The starting design is a 68-residue helical minibinder that rests two helices and their adjoining loops against a largely helical face of its target, a DJ-1/PfpI domain-containing protein from unclassified Bacillota.

Target sequence: MLNGKKILMIIAPENFRCEELLVPQEIFEWQGAKVIIASKVTGEIKGMYGAVAEADIPLSEVETVDYDAVIFVGGSGAQQYWDDPAIHDLARRFRDEKKVIGAICIAPVILDRAGVLKGCKISIFHSASSEIKTARVTNNSVTVDGNIVTGNGPDAAEEFAGGIVDQLTK

Starting binder: SLPPMSHYEIVVLGKELMKRAENDPELMAKLEAFREKMQKVPIPSADDLAEFQRDVMALEGLVDARNN

Modelled complex:
């Protein structure tokens, strides 16, 4: 049970993958967590296939100490975060504070380029596996390595959420 | 209907039932007990999901019977 836990979920300002947000969000909230959705903009954001989500705060307002976990949601739009130095810094702050860190689909590339995944085993969407330079890509739909949980795409979203919950309840 | 529900689908139905029963303390207590049962199994097996599906569908029947 996640009562008292607060989870940050980061989506792209366009073309996030809705299953990778909504499935974990509903599971986390059912477990008692508070979920905050952040993006480069606030308000209504359109996903890859027309789904809509509401971004609660801009990334510039995120205080990492306030959260027990951060999750980087995939979708084609997440590629704009791959080389964003502010997003890299945010990821490193969560790592330095020893928070639970999740990334799904193509989003693990963010963590790899931020230097967060050195020596870690990860799952990633197949088309982005060649972008990984420091982590070791597994063939699993979800990989847990310490406090880092990764999933390889939308079909893994439930198992991915379970991995995050498991890390937060230890 | 009898198709297996995913973990996510069971959760969404449970949340909808809690909204529909929010002013009925007896039904809310049953729904909260169900939620607590699910919370003890963060990564449910296929057998766990089948049990949870039966539970949530029985609760749906109770909520439907209250015409809410």
């Amino acid at each position: 049970m996640l009562n008292g836990k607060k989870i940050l979920m980061i989506i792209a300002p366009e073309n996030f993958r809705c299953e990778e947000l909504l499935v974990p969000q509903e599971i986390f909230e059912w477990q008692g967590a508070k979920v905050i959705i952040a993006s480069k903009v606030t308000g209504e954001i359109k996903g890859m296939y027309g789904a809509v989500a509401e971004a609660d705060i801009p990334l510039s307002e995120v205080e990492t100490v306030d959260y027990d976990a951060v999750i980087f949601v995939g979708g084609s739009g997440a590629q704009q975060y791959w080389d964003d130095p502010a997003i890299h810094d945010l990821a490193r702050r969560f790592r330095d504070e020893k928070k639970v860190i999740g990334a799904i689909c193509i989003a693990p590339v963010i963590l790899d380029r931020a230097g967060v995944l050195k020596g870690c085993k990860i799952s990633i969407f197949h088309s982005a596996s060649s972008e990984i330079k420091t982590a070791r890509v597994t063939n699993n739909s979800v990989t847990v390595d310490g406090n880092i949980v990764t999933g390889n795409g939308p079909d893994a979203a439930e198992e991915f959420a379970g991995g995050i919950v498991d890390q937060l309840t230890k | 209907s009898l198709p297996p529900m995913s973990h996510y689908e069971i959760v969404v139905l449970g949340k909808e039932l809690m909204k529909r029963a929010e002013n009925d303390p007896e039904l809310m207590a049953k729904l909260e007990a169900f939620r607590e049962k699910m919370q003890k199994v963060p990564i449910p097996s296929a057998d766990d999901l089948a049990e949870f599906q039966r539970d949530v569908m029985a609760l749906e029947g109770l909520v439907d019977a209250r015409n809410n």

The binder's first helix lies along target Val23, Glu26 and Ile27, beginning beside target Glu158. Its first and second helices surround target Trp30, and the following loop reaches target Gly162, Val165 and Asp166. All structures and outcomes here are computed predictions, not measurements.

## Candidate 1

Binder Ser6 hydrogen-bonds to target Glu158. If the parent sequence, the best design so far, acquires Ser6Val, which way does binding move?

Prediction: Sharply downward, most likely. No reliable bound arrangement emerges, perhaps because valine lacks the hydroxyl that bonds to the carboxylate.

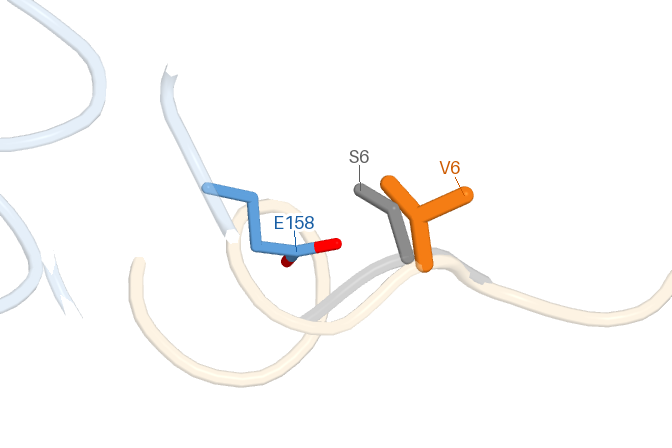
Ser6Val beside target Glu158, with the old side chain gray, the new one orange and target residues blue. Each close-up shows one of several predicted models, with close polar atoms joined by dashes; the text goes by what most predictions agree on, which may be fewer bonds.

## Candidate 2

Binder Met18 and Met38 both lie against target Trp30. Does Met18Val/Met38Ile improve binding, or is it a liability?

Prediction: It's a serious liability, leaving the binder's placement uncertain. Stiff, beta-branched side chains may follow the indole ring less well than flexible methionines.

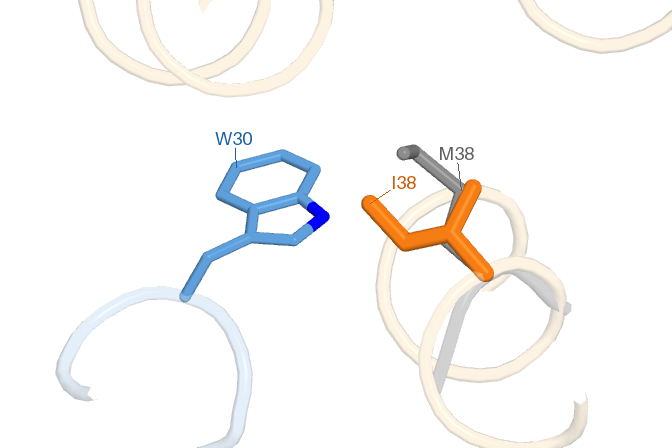
Met38Ile overlaid on the parent's pose, near target Trp30.

## Candidate 3

Binder Lys15 touches target Glu26 and Trp30 and forms salt bridges with target Glu26 and Glu29. How does Lys15Phe alter recognition of the target?

Prediction: Recognition worsens greatly, with no dependable docking. Phenylalanine cannot pair with the glutamates, which probably explains the loss.

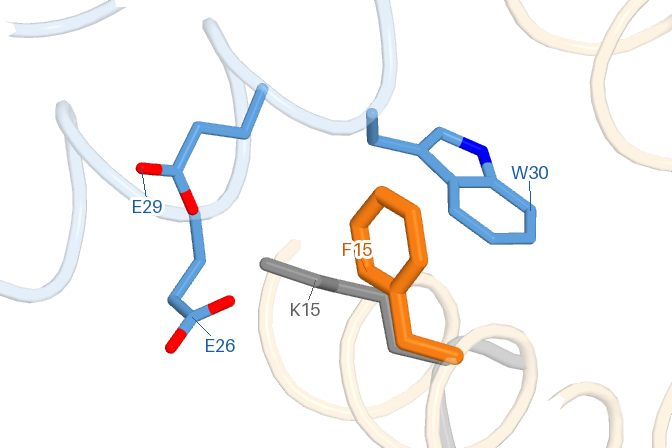
Lys15Phe overlaid on the parent's pose, with target Glu26, Glu29 and Trp30.

## Candidate 4

Binder Val12 contacts target Glu26, and Met18 contacts target Trp30. Which direction would binding take with Val12Ile/Met18Lys?

Prediction: Far downward, most likely, and the binder cannot be placed with confidence. A charge in the nonpolar cluster around the tryptophan may be costly, though neither substitution is tested alone.

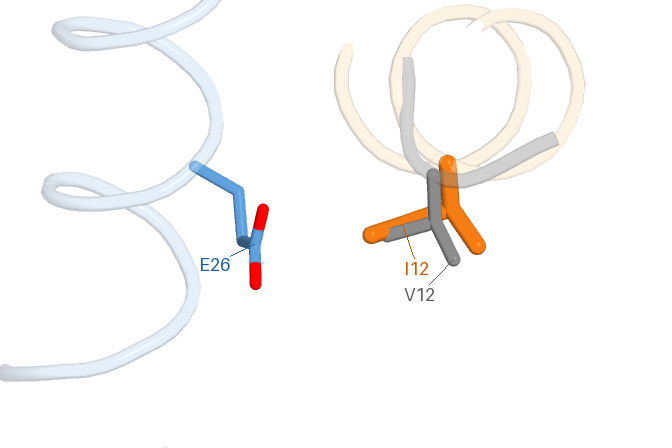
Val12Ile beside target Glu26.

## Candidate 5

Binder Gly14 only grazes target Trp30. Does Gly14Ala help binding or hinder it?

Prediction: Neither; it's about neutral and is not kept. The new methyl meets target Trp30, but binder Phe34 loses that ring and Lys15 stops packing against target Glu26. Gain and losses may cancel.

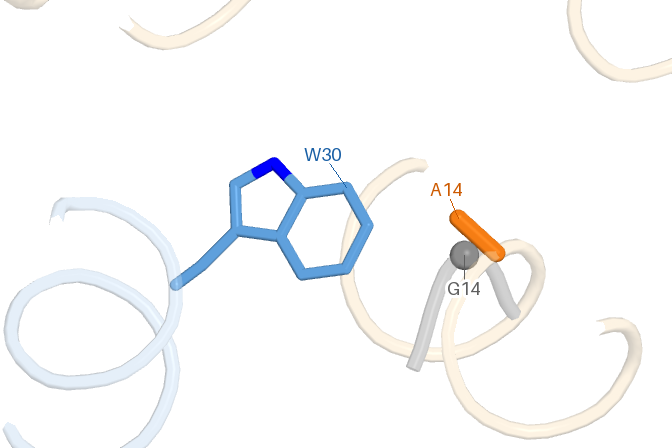
Gly14Ala beside target Trp30.

## Candidate 6

Binder Val11 and Val12 both touch target Glu26, and Val11 also meets target Trp30. What does Val11Glu/Val12Trp do to recognition?

Prediction: Recognition deteriorates badly, and no convincing complex forms. The new glutamate may repel target Glu26, or the bulky tryptophan may crowd the interface.

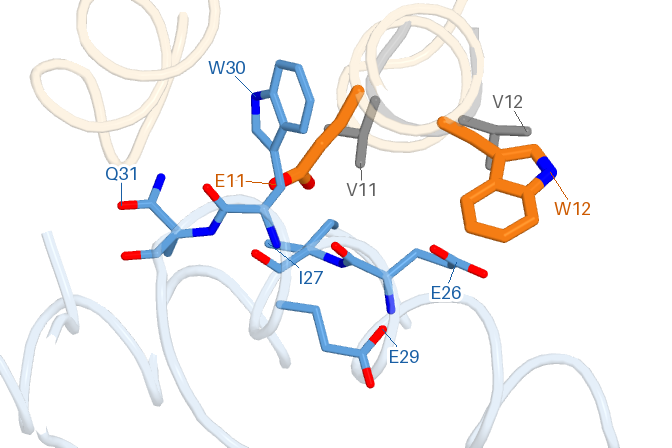
Val11Glu/Val12Trp overlaid on the parent's pose, near target Glu26, Ile27 and Trp30.

## Candidate 7

Binder Arg35 leans on target Trp30 and hydrogen-bonds to the target backbone at Glu29 and Trp30. Binder Ile43 touches target Gly162 and Asp166. Where would Arg35Asn/Ile43Arg send binding?

Prediction: Steeply downward, most likely, with the bound position unresolved. Asparagine may be too short to reach the tryptophan, or arginine too large for the loop's site.

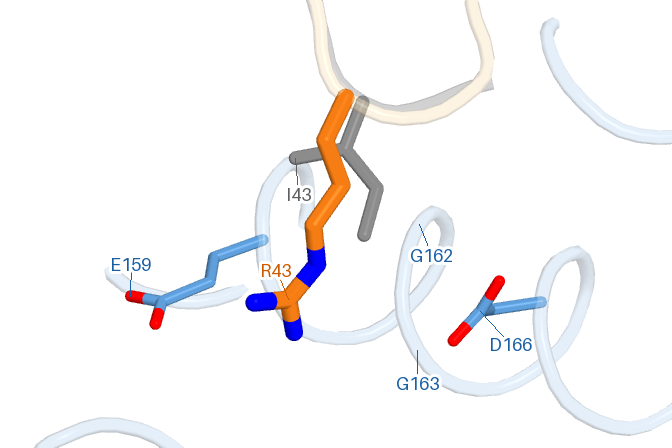
Ile43Arg overlaid on the parent's pose, near target Glu159, Gly162 and Asp166.

## Candidate 8

Binder Met18 rests on target Trp30. Is Met18Leu an improvement or a liability?

Prediction: Neither; binding stays about level, and the parent sequence stands. Leucine also contacts the ring, suggesting that another sizeable nonpolar side chain can serve here.

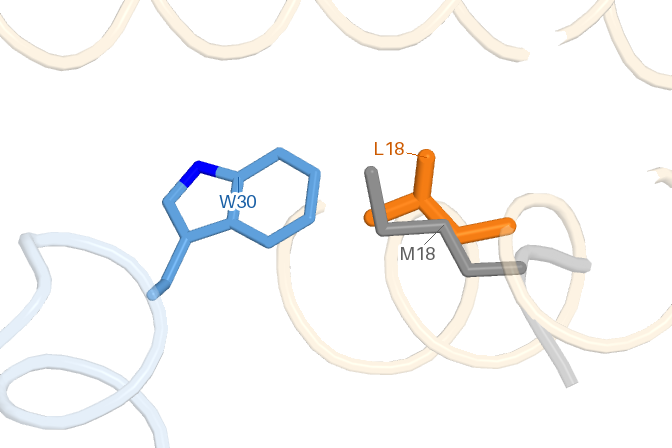
Met18Leu beside target Trp30.

## Candidate 9

Binder Val11 touches target Glu26 and Trp30, while Arg35 contacts that tryptophan and bonds to the nearby target backbone. How does Val11Ile/Arg35Lys change recognition?

Prediction: Recognition improves, and both substitutions enter the parent sequence. Ile11 lies against target Ile27 and Trp30, and Lys35 keeps the ring contact without the hydrogen bonds. Binder Lys15 loses its salt bridge to target Glu29, while Gln39 and Pro42 slip off target Gln31 and Val165, respectively. Better nonpolar packing may outweigh these losses, but neither substitution can be credited alone.

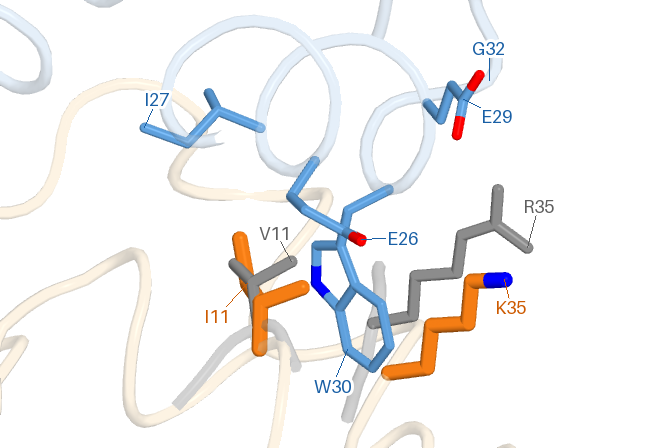
Val11Ile/Arg35Lys near target Glu26, Ile27, Glu29 and Trp30.

## Candidate 10

Binder Tyr8 covers target Val23 and Glu26, its backbone bonding to target Glu158. Binder Ile43 now touches only target Asp166. If the parent sequence gains Tyr8Phe/Ile43Asn, which way does binding go?

Prediction: Upward, most likely, and both are carried forward. Phe8 keeps tyrosine's contacts and adds target Leu22. Asn43 nestles against target Gly162 and Asp166, hydrogen-bonding to the glycine's backbone and to the aspartate, while binder Pro42 regains target Val165. Each side chain plausibly matches the polarity of its site better.

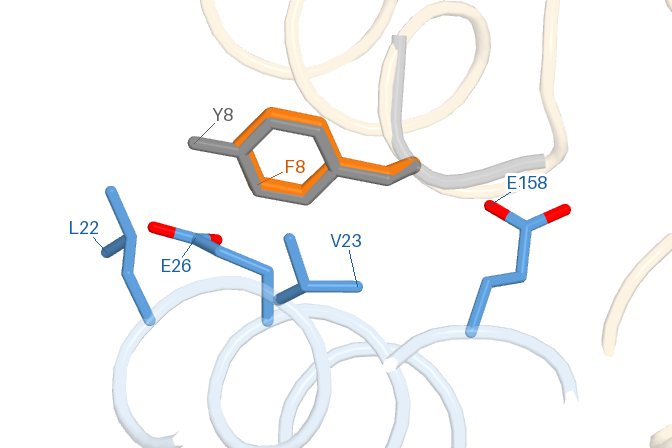
Tyr8Phe with target Leu22, Val23, Glu26 and Glu158.

## Candidate 11

Binder Val12 now has no consistent target contact. Does Val12Met benefit binding, or is it a liability?

Prediction: It improves binding and joins the parent sequence. Met12 packs against target Glu26, probably because its longer, flexible chain spans a gap that valine leaves open.

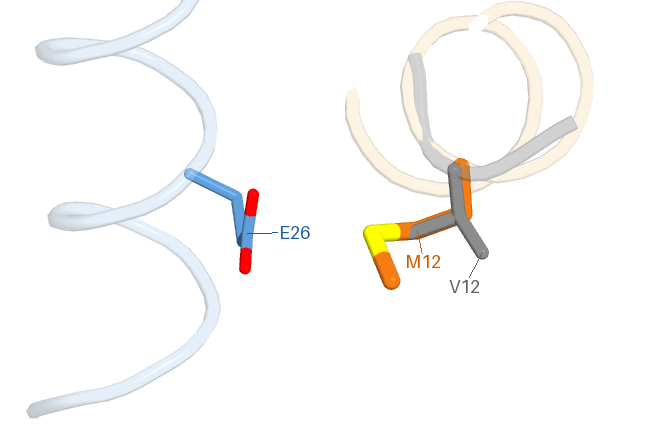
Val12Met beside target Glu26.

## Candidate 12

Binder Phe8 covers target Leu22, Val23 and Glu26, and Asn43 bonds to target Gly162 and Asp166. How does Phe8Met/Asn43Phe affect recognition?

Prediction: Recognition worsens severely, with no trustworthy binding mode. Losing the ring at position 8, the amide at position 43 or both could be responsible.

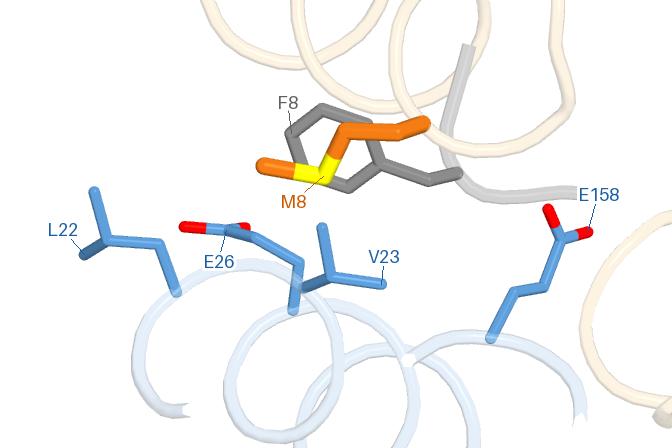
Phe8Met with target Leu22, Val23, Glu26 and Glu158.

## Candidate 13

Binder Gln39 touches target Met1 and Gln31 and hydrogen-bonds to the target backbone at Met1 and Trp30. Binder Leu49, in the third helix, just brushes target Glu158. Which way would Gln39Ala/Leu49Asn move binding?

Prediction: A long way downward, most likely. Ala39 retains only packing against target Met1, and Asn49 makes no lasting contact. Binder Asn43 loses its bond to target Gly162 and Pro42 its contact with target Gln31, although Lys15 regains packing against target Glu26. Losing glutamine's network seems the likelier cause, but it is not isolated.

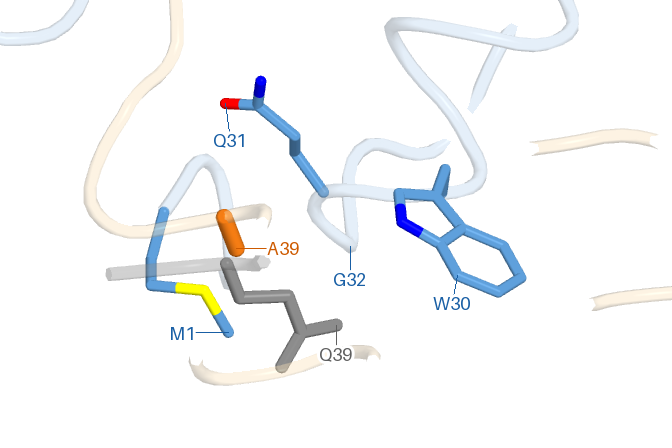
Gln39Ala with target Met1, Trp30, Gln31 and Gly32.

## Candidate 14

Binder Phe8 spans target Leu22, Val23 and Glu26. Is Phe8Leu an asset or a liability?

Prediction: It's a major liability. Leu8 keeps target Val23, Glu26 and its backbone bond to target Glu158, but misses target Leu22. Binder Gln39 also loses target Gln31. A broad ring may fill this patch better, though these modest changes hardly explain so large a drop.

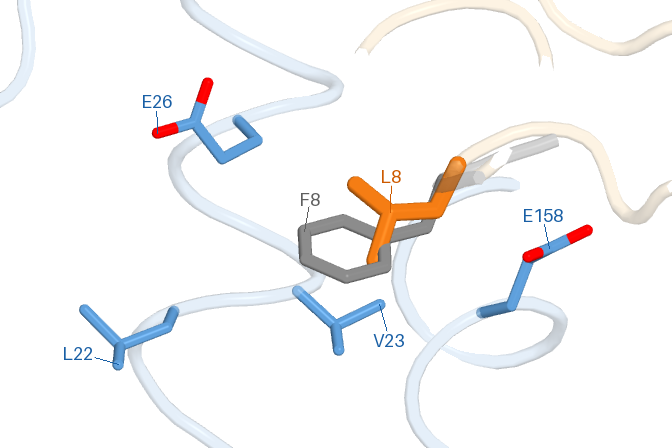
Phe8Leu with target Leu22, Val23, Glu26 and Glu158.

## Candidate 15

Binder Ile11 contacts target Ile27 and Trp30, and Asn43 bonds to target Gly162 and Asp166. How does Ile11Val/Asn43Ile alter recognition?

Prediction: Recognition worsens. Val11 trades target Ile27 for Glu26, Ile43 touches target Val165 and Asp166 without hydrogen bonds, and binder Pro42 loses target Gln31 and Val165. Poorer packing and lost polar bonds may both contribute.

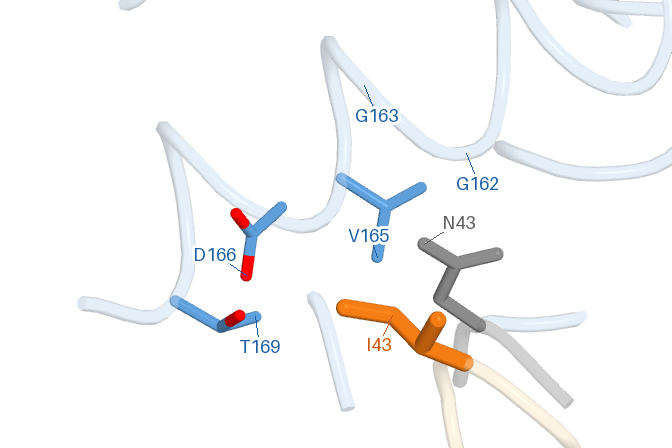
Asn43Ile near target Gly162, Val165 and Asp166.

## Candidate 16

Binder His7 touches target Ile27 and Glu158, its backbone bonding to the latter. Binder Ile11 meets target Ile27 and Trp30. Where would binding head with His7Tyr/Ile11Phe?

Prediction: Strongly downward, most likely, with no clear docked position. Two larger side chains may overcrowd the space around target Ile27.

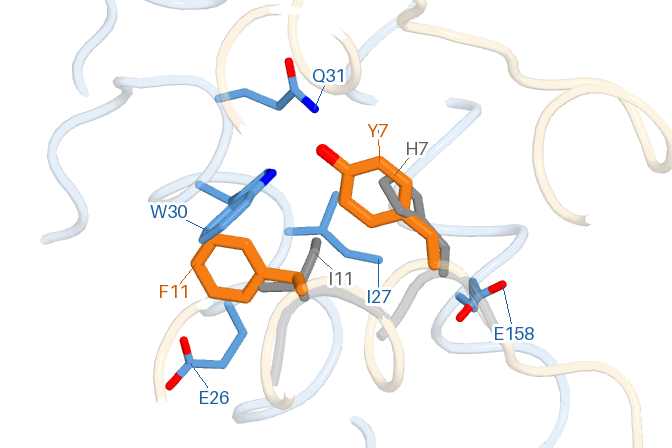
His7Tyr/Ile11Phe overlaid on the parent's pose, near target Ile27, Trp30 and Glu158.

## Candidate 17

Binder Ile11 sits against target Ile27 and Trp30, while Asn43 links to target Gly162 and Asp166. Does Ile11Thr/Asn43Ile help binding or hurt it?

Prediction: It hurts badly, leaving the complex ill-defined. The only difference from candidate 15 is threonine instead of valine, suggesting that a hydroxyl at position 11 suits this nonpolar patch poorly.

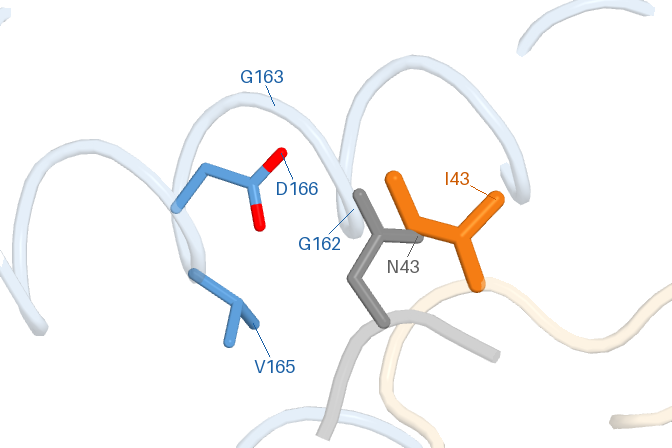
Asn43Ile with target Gly162, Gly163, Val165 and Asp166.

## What the target wants

The best design is candidate 11, carrying Tyr8Phe/Val11Ile/Val12Met/Arg35Lys/Ile43Asn. Its interface is modelled confidently, and its predicted binding is far better than the starting design's.

Final binder: SLPPMSHFEIIMLGKELMKRAENDPELMAKLEAFKEKMQKVPNPSADDLAEFQRDVMALEGLVDARNN

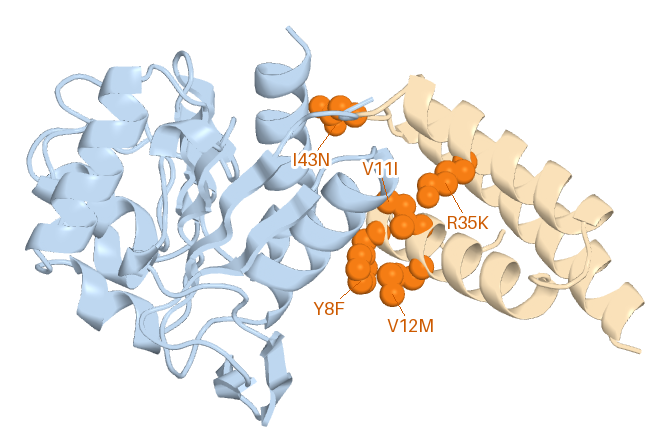
The final complex, with the target pale blue, the binder pale orange and the substituted side chains as orange spheres.

The predictions favor a nonpolar enclosure for target Trp30, built from binder Ile11, Met18 (or leucine), Phe34, Met38 and the hydrocarbon stems of Lys15 and Lys35. Along the first helix, they favor phenylalanine at position 8 over target Leu22 and Val23, with methionine at 12 and a positive charge at 15 beside target Glu26. Polar binder residues hold the edges: Ser6 bonds to target Glu158, Gln39 to the target backbone, and Asn43 to target Gly162 and Asp166.

The predictions argue against valine at binder position 6, leucine at 8 and phenylalanine at 15. With less certainty, because the substitutions come in pairs, they also discourage polar or aromatic residues at 11, charged or beta-branched replacements for Met18, isoleucine at 38, and removing the amides at 39 and 43.